The binder covered a surface formed by a strand near the target's N-terminus and the helices and loops around it. The target was the MTTase N-terminal domain of tRNA-2-methylthio-N(6)-dimethylallyladenosine synthase from Pelodictyon phaeoclathratiforme, and the starting design was a 92-residue minibinder.

Target sequence: NTFYIHTFGCQMNQADSATITSLLQQAGYVAAESEDRAGIILLNTCAVRENAVDRIEHYLQHLQGLKKRDKRLIVGILGCIPQHQREEMFATSPAIDLLAGPDTYRTLPQLIEQARS

Starting binder: SAERLARALLALLRALGLSRRVREAIVNAFRAMKAGPMSAGFVLETVFNFIDEGKVTPRQARRIMRKLKRLDSAFNSLEGYFEGVIEHYENQ

Computed backbone of the complex, before any changes:
């Protein structure tokens, strides 16, 4: 149960990623020192500039490659994602296992377990 | 120590001629990574955001990435991602 958070956006997203880290650590998850040591990779996309959308897509492609090496890898997208984009992202990005908006971060352990089952 | 590594990064950023604001943002992201609340990915995204703003060139970003890999092994696994993003910027 090791996790890694890749944070998009500006310096203001630091607080959000730190909060998510603390929440997962309180639930018994362990922060990985590097991406390649994590069983759970979470992308924090809150407050993402529009020109970062291409980088999110590049990172998802990178993660799809990592999932070929580790079929148990869980990939999640965190942030304020409009409802229609949620459905489209799941349909077009096979790497994604879960999505969570800010109101649901406290349920991340449940979402991770559901993605594994 | 984490501060010696941060000073080494700052020295490169000064040598590249980056503005004080850009240098401080990148070094602070690196400090946050070493302190544990932020990941290596956040440091890269900080650099990429400055490319979007025209404050860092792709060539400068490549020099920054080479330095980051020497300072912390967490950047090694992100090389493929970095190259994909930088090639995208270079082909625009």
């Amino acid at each position: 149960n090791t996790f890694y958070i890749h944070t998009f956006g500006c310096q203001m997203n630091q607080a959000d990623s730190a909060t998510i880290t603390s929440l997962l650590q309180q639930a018994g998850y362990v922060a990985a020192e590097s991406e390649d040591r994590a069983g759970i990779i979470l992308l924090n996309t809150c407050a993402v500039r529009e020109n970062a959308v291409d980088r999110i897509e590049h990172y998802l492609q990178h993660l799809q490659g990592l999932k070929k090496r580790d079929k148990r890898l869980i990939v999640g997208i965190l942030g304020c994602i409009p409802q229609h984009q949620r459905e489209e992202m799941f349909a077009t990005s096979p790497a994604i296992d879960l999505l969570a908006g800010p109101d649901t971060y406290r349920t991340l352990p449940q979402l991770i377990e559901q993605a594994r089952s | 120590s984490a501060e010696r590594l941060a000073r080494a990064l700052l020295a490169l950023l000064r040598a590249l001629g980056l503005s004080r604001r850009v240098r401080e943002a990148i070094v602070n992201a690196f400090r946050a990574m070493k302190a544990g609340p932020m990941s290596a990915g956040f440091v890269l995204e900080t650099v990429f955001n400055f490319i979007d703003e025209g404050k860092v060139t792709p060539r400068q970003a490549r020099r920054i990435m080479r330095k980051l890999k020497r300072l912390d092994s967490a950047f090694n696994s992100l090389e493929g991602y970095f190259e994909g993003v930088i090639e995208h910027y270079e082909n625009q």

All structures and effects on binding were computed rather than measured. Each variant carried one replacement in the binder and was compared with the parent, the best design up to that point.

## Variant 1: p.Phe42Thr

Phe42, in binder helix 3, rested against target Thr7 and Gln14. Relative to the parent, p.Phe42Thr weakened the predicted interaction. Threonine only grazed those residues, and binder Met38 lost its packing on target Thr7 and Ser17. Hydrogen bonds also shifted: binder Glu45 exchanged target His6 for the Gly9 backbone, and the binder's Gly84 backbone reached target His58. The ring probably filled space that threonine could not.

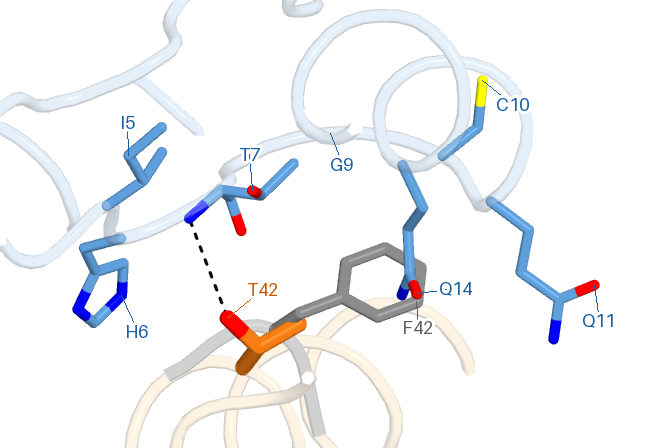
The p.Phe42Thr site, with the old side chain in gray, the new one in orange and target residues, including Thr7 and Gln14, in blue. Here and below, any dashes link polar atoms that lie close in one sampled model; the text goes by what most predictions agree on, which may be fewer bonds.

## Variant 2: p.Ser77Lys

Ser77, in binder helix 5, lay against target Asp36. In the model, p.Ser77Lys seemed highly unfavorable to binding. Lysine formed a salt bridge with Asp36, but the binder lost the Gly41 backbone hydrogen bond to target Tyr4 and the Ala74 contact with target Ser34. Accommodating the long side chain may have cost more than the charge pair returned.

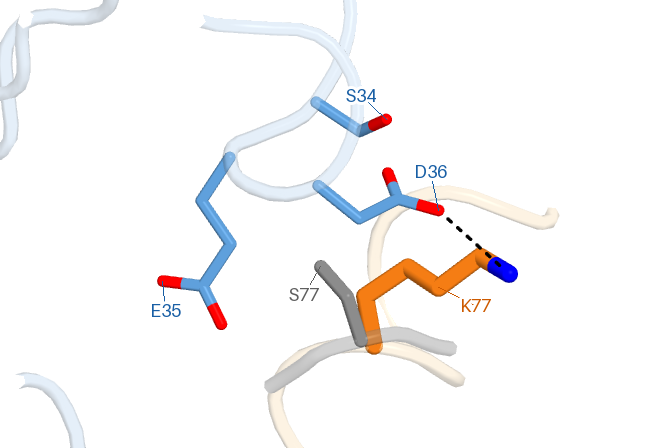
The p.Ser77Lys site beside target Ser34, Glu35 and Asp36.

## Variant 3: p.His88Asn

His88, further along binder helix 5, was hydrogen-bonded to target Asp54. The computed interface with p.His88Asn was about as good as that of the parent, which was retained. Asparagine merely brushed target Asp54 and His58, suggesting that the original bond contributed little.

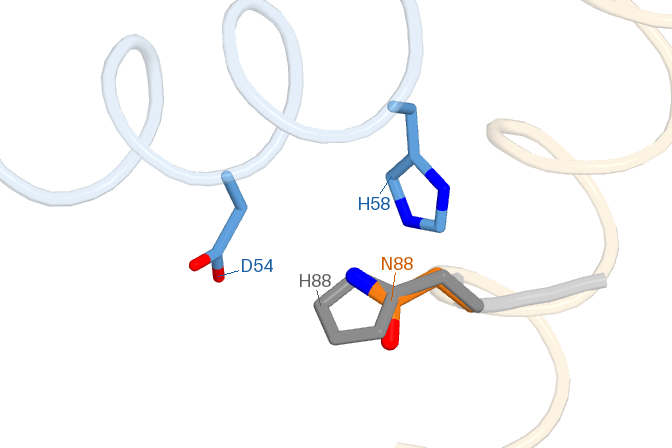
The p.His88Asn site with target Asp54 and His58.

## Variant 4: p.Glu45Asp

Glu45, in binder helix 3, lay against target His6 and Phe8, with a hydrogen bond to His6 and a salt bridge to Arg55. With p.Glu45Asp, affinity was expected to fall sharply. The variant could not be placed reliably on the target. Aspartate kept the charge but was one methylene shorter, so reach probably mattered.

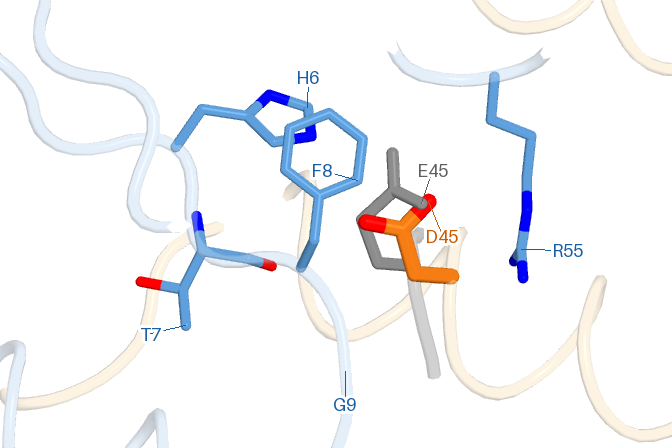
The p.Glu45Asp site near target His6, Phe8 and Arg55.

## Variant 5: p.Leu78Tyr

Leu78, in binder helix 5, made only glancing contact with target Tyr4, His6, Glu35 and Tyr59. Compared with the parent, p.Leu78Tyr made the modelled interaction much weaker. Tyrosine hydrogen-bonded to Tyr4 and His6 and pressed against His6, Glu35 and Tyr59. However, binder Ala74, Ser77 and Tyr81 lost their respective contacts with target Ser34, Asp36 and His6, as though the ring had displaced its neighbours.

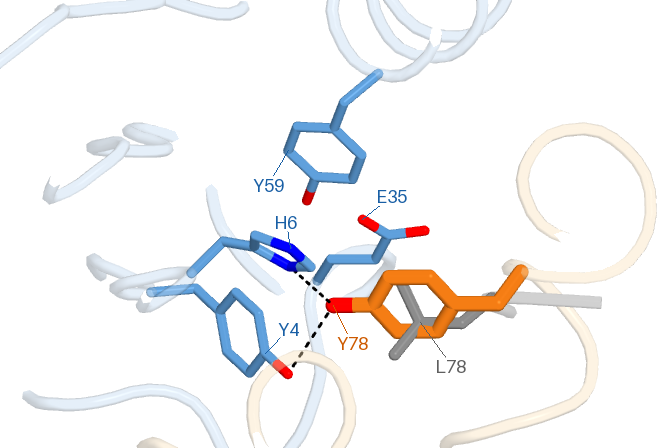
The p.Leu78Tyr site among target Tyr4, His6, Glu35 and Tyr59.

## Variant 6: p.Ser77Arg

Binder Ser77, which abutted target Asp36, was changed to arginine. The prediction marked p.Ser77Arg as very unfavorable to binding. A salt bridge to Asp36 formed, while binder Glu45 lost its packing on target His6, and binder Ala74 on target Ser34. As with lysine, bulk apparently outweighed complementary charge.

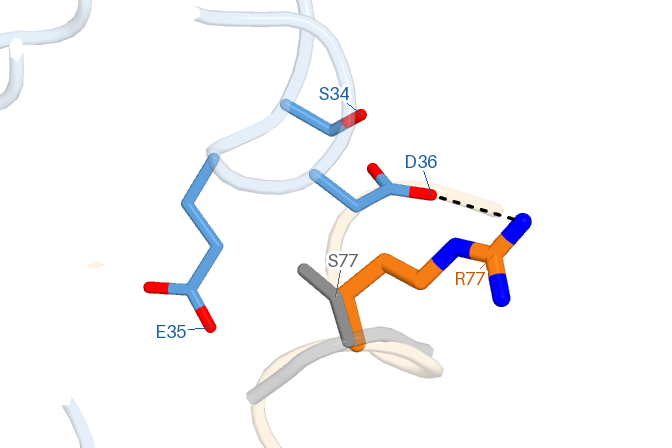
The p.Ser77Arg site beside target Ser34, Glu35 and Asp36.

## Variant 7: p.Leu78Gly

This replacement removed the side chain of binder Leu78, which skimmed target Tyr4, His6, Glu35 and Tyr59. The computed interface with p.Leu78Gly was far worse than the parent's. No dependable binding arrangement emerged. Glycine may have loosened the helix or left a cavity; taken with the tyrosine result, this suggested a need for intermediate size.

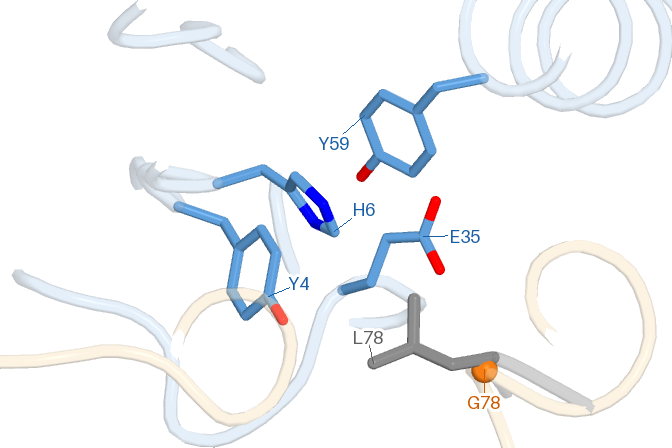
The p.Leu78Gly variant laid onto the parent's pose, with target Tyr4, His6, Glu35 and Tyr59.

## Variant 8: p.Ala74Leu

Ala74, in binder helix 5, touched Ser34 in a target loop. For a binder carrying p.Ala74Leu, affinity was predicted to fall. Leucine leaned on target Glu33 instead, and was probably too large to sit where alanine had against this polar loop.

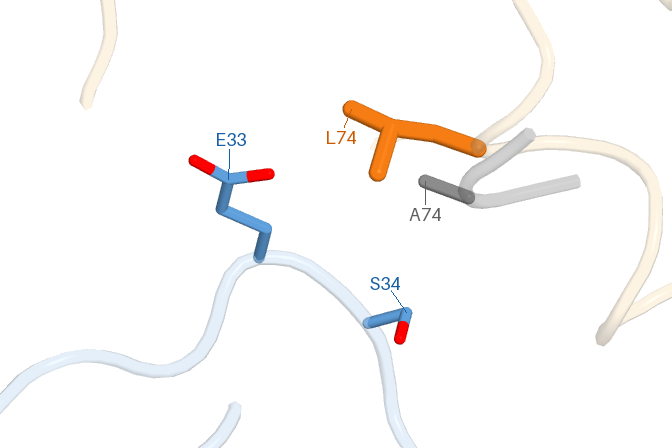
The p.Ala74Leu site with target Glu33 and Ser34.

## Variant 9: p.Ala74His

Histidine was next substituted for binder Ala74, opposite target Ser34. Relative to the parent, p.Ala74His weakened the computed interaction. Histidine lay against target Glu33 and hydrogen-bonded to its backbone, but gave up Ser34. Because leucine had behaved similarly, size seemed a likelier cause than polarity.

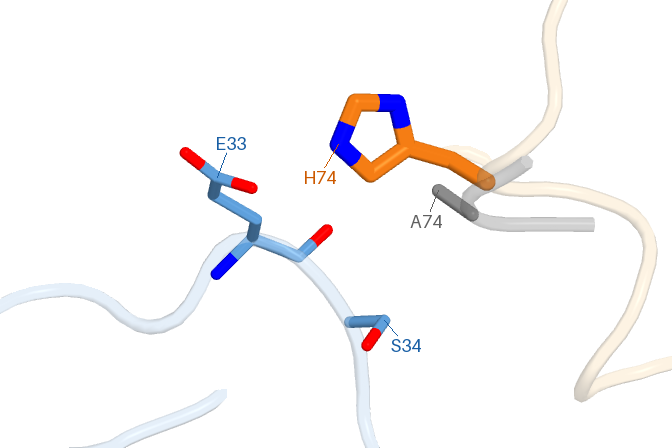
The p.Ala74His site with target Glu33 and Ser34.

## Variant 10: p.Tyr81Leu

Tyr81, in binder helix 5, nestled among target His6, His58, Tyr59 and His62. In the model, p.Tyr81Leu appeared severely unfavorable to binding. The binder's placement became uncertain. Leucine, although hydrophobic, presumably lacked the reach and flat face suited to this cluster of rings.

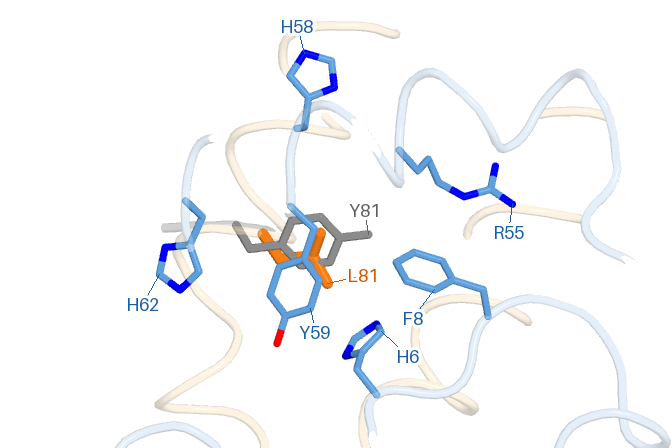
The p.Tyr81Leu site near target His6, His58, Tyr59 and His62.

## Variant 11: p.Ala74Ser

Binder Ala74, in contact with target Ser34, was changed to serine. The predicted interface with p.Ala74Ser was better, and this variant became the parent. Unlike leucine and histidine, serine preserved the Ser34 contact. Its small, polar side chain may have suited the loop, although it showed no new hydrogen bond to explain the gain.

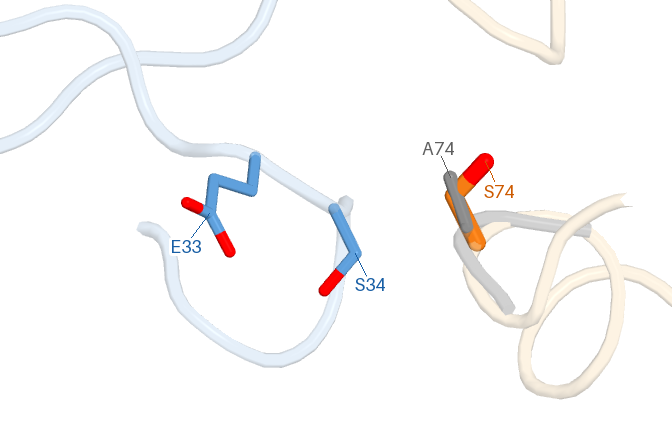
The p.Ala74Ser site with target Glu33 and Ser34.

## Variant 12: p.Asn49His

Asn49, in binder helix 3, hydrogen-bonded to the target's Gly9 backbone and to Arg55. With p.Asn49His, expected affinity dropped steeply. Histidine made neither bond and scarcely reached target Arg49, and the parent's hydrogen bond from binder Ser39 to target Tyr4 also disappeared. The ring probably could not reproduce the amide's donor and acceptor geometry.

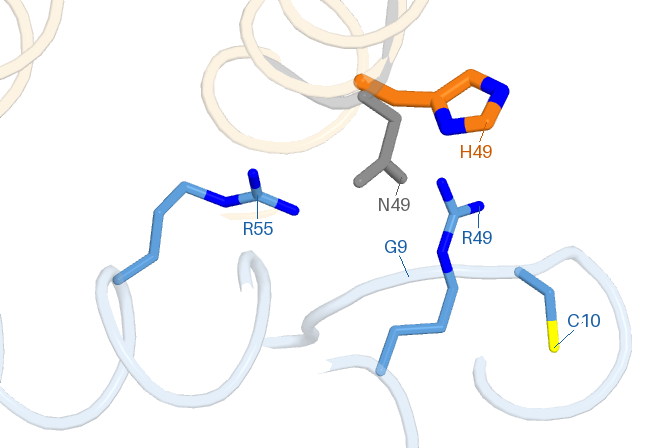
The p.Asn49His site with target Gly9, Cys10, Arg49 and Arg55.

## Variant 13: p.Glu53Arg

Glu53, in binder helix 3, had no persistent target contact in the parent. The predicted interaction became much weaker with p.Glu53Arg. The model gave no trustworthy placement, leaving no contacts to explain the loss. Repulsion between the new positive charge and nearby target Arg49 was one possibility.

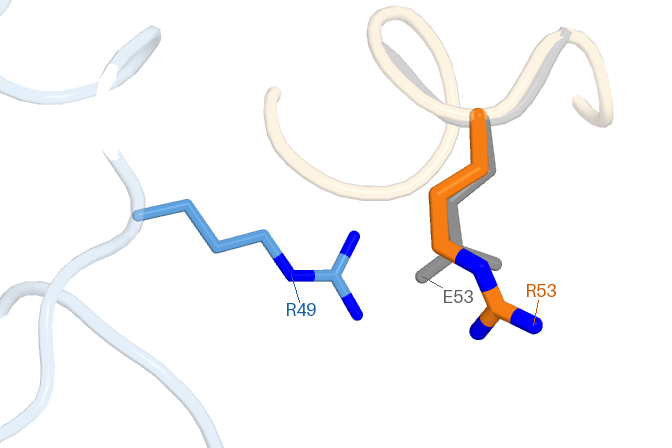
The p.Glu53Arg variant laid onto the parent's pose, with target Arg49.

## Variant 14: p.Ser39Thr

Ser39, in a binder loop, lay against target Tyr4 and hydrogen-bonded to both that residue and the Ile5 backbone. In the model, p.Ser39Thr seemed favorable to binding, and it was carried forward alongside p.Ala74Ser. Threonine made the same contacts, so these did not explain the gain. Its branched side chain may have steadied the loop while preserving the hydroxyl.

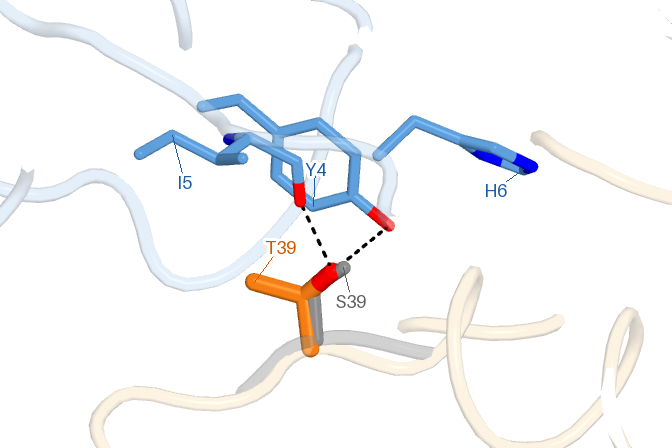
The p.Ser39Thr site beside target Tyr4, Ile5 and His6.

## Variant 15: p.Ala15Glu

Ala15, in binder helix 1, lay away from the target. The computed interface with p.Ala15Glu was better than the parent's, and the replacement was kept. Glutamate made no lasting target contact either. An indirect effect on overall charge or helix stability was conceivable, but the contacts offered no explanation.

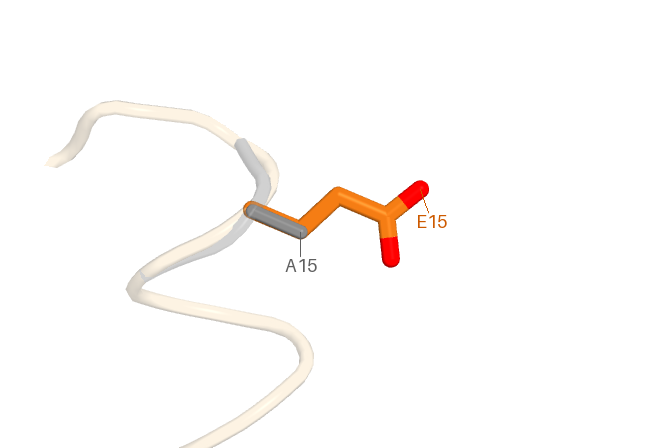
The p.Ala15Glu site, with no target residue close enough to be drawn.

## Variant 16: p.Glu45Trp

Binder Glu45, which engaged target His6, Phe8 and Arg55, was changed to tryptophan. With p.Glu45Trp, affinity was predicted to fall greatly. No reliable bound arrangement was found. Since neither a bulky neutral ring nor a shorter acid had substituted for glutamate, the site probably required both its length and its charge.

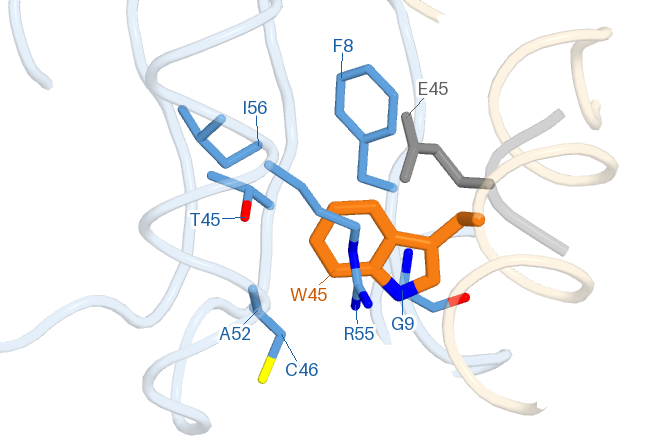
The p.Glu45Trp site near target Phe8, Gly9 and Arg55.

## Variant 17: p.Tyr81Ile

Isoleucine replaced binder Tyr81, whose ring met target His6, His58, Tyr59 and His62. Relative to the parent, p.Tyr81Ile made the modelled interaction far weaker. As with leucine, the binder's position was unresolved, supporting the inference that a branched aliphatic group could not stand in for the ring.

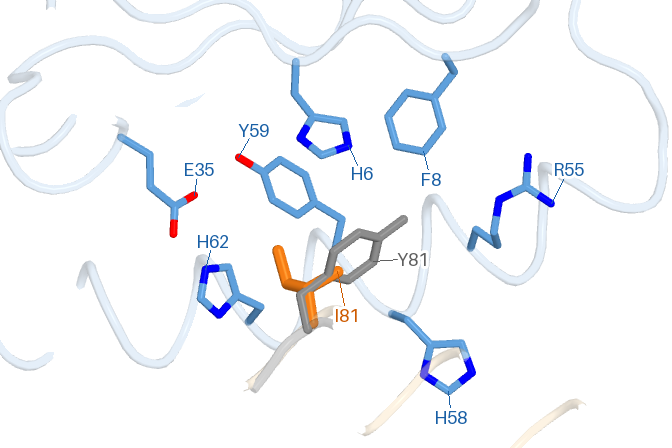
The p.Tyr81Ile variant laid onto the parent's pose, near target His6, His58, Tyr59 and His62.

## The resulting design and the target's preferences

The highest-ranked design carried p.Ala15Glu/p.Ser39Thr/p.Ala74Ser. Its interface was predicted with confidence and ranked far above that of the starting binder.

Final binder: SAERLARALLALLRELGLSRRVREAIVNAFRAMKAGPMTAGFVLETVFNFIDEGKVTPRQARRIMRKLKRLDSSFNSLEGYFEGVIEHYENQ

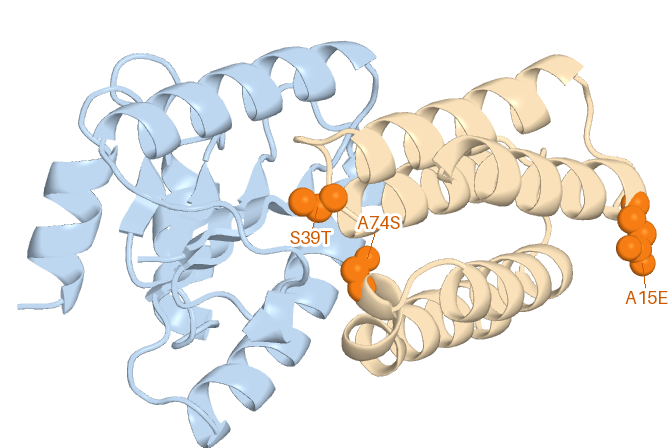
The whole final complex, with the target in pale blue, the binder in pale orange and side chains that differ from the start as orange spheres.

The predictions favored an interface carried by binder helices 3 and 5. In helix 3, they preferred glutamate at 45 and asparagine at 49, both engaging target Arg55, and a large hydrophobic ring at 42. Binder Phe48, Asp52, Val85 and Tyr89 also contacted Arg55 but were not varied. Binder Glu53 formed a salt bridge with target Arg49 in the final model, consistent with a preference for an acid there.

In helix 5, the predictions favored tyrosine at 81 against the target's aromatic cluster, medium-sized leucine at 78, and small serines at 74 and 77, while position 88 accepted histidine or asparagine. Elsewhere in the binder, they preferred threonine at 39 against the target strand and, for unclear reasons, glutamate at 15. They disfavored shrinking the aromatic residues at 42 and 81, altering the polar geometry at 45 and 49, reversing the charge at 53, and placing glycine at 78. Bulky replacements at 74, 77 and 78 lowered predicted binding even when they added a hydrogen bond or salt bridge.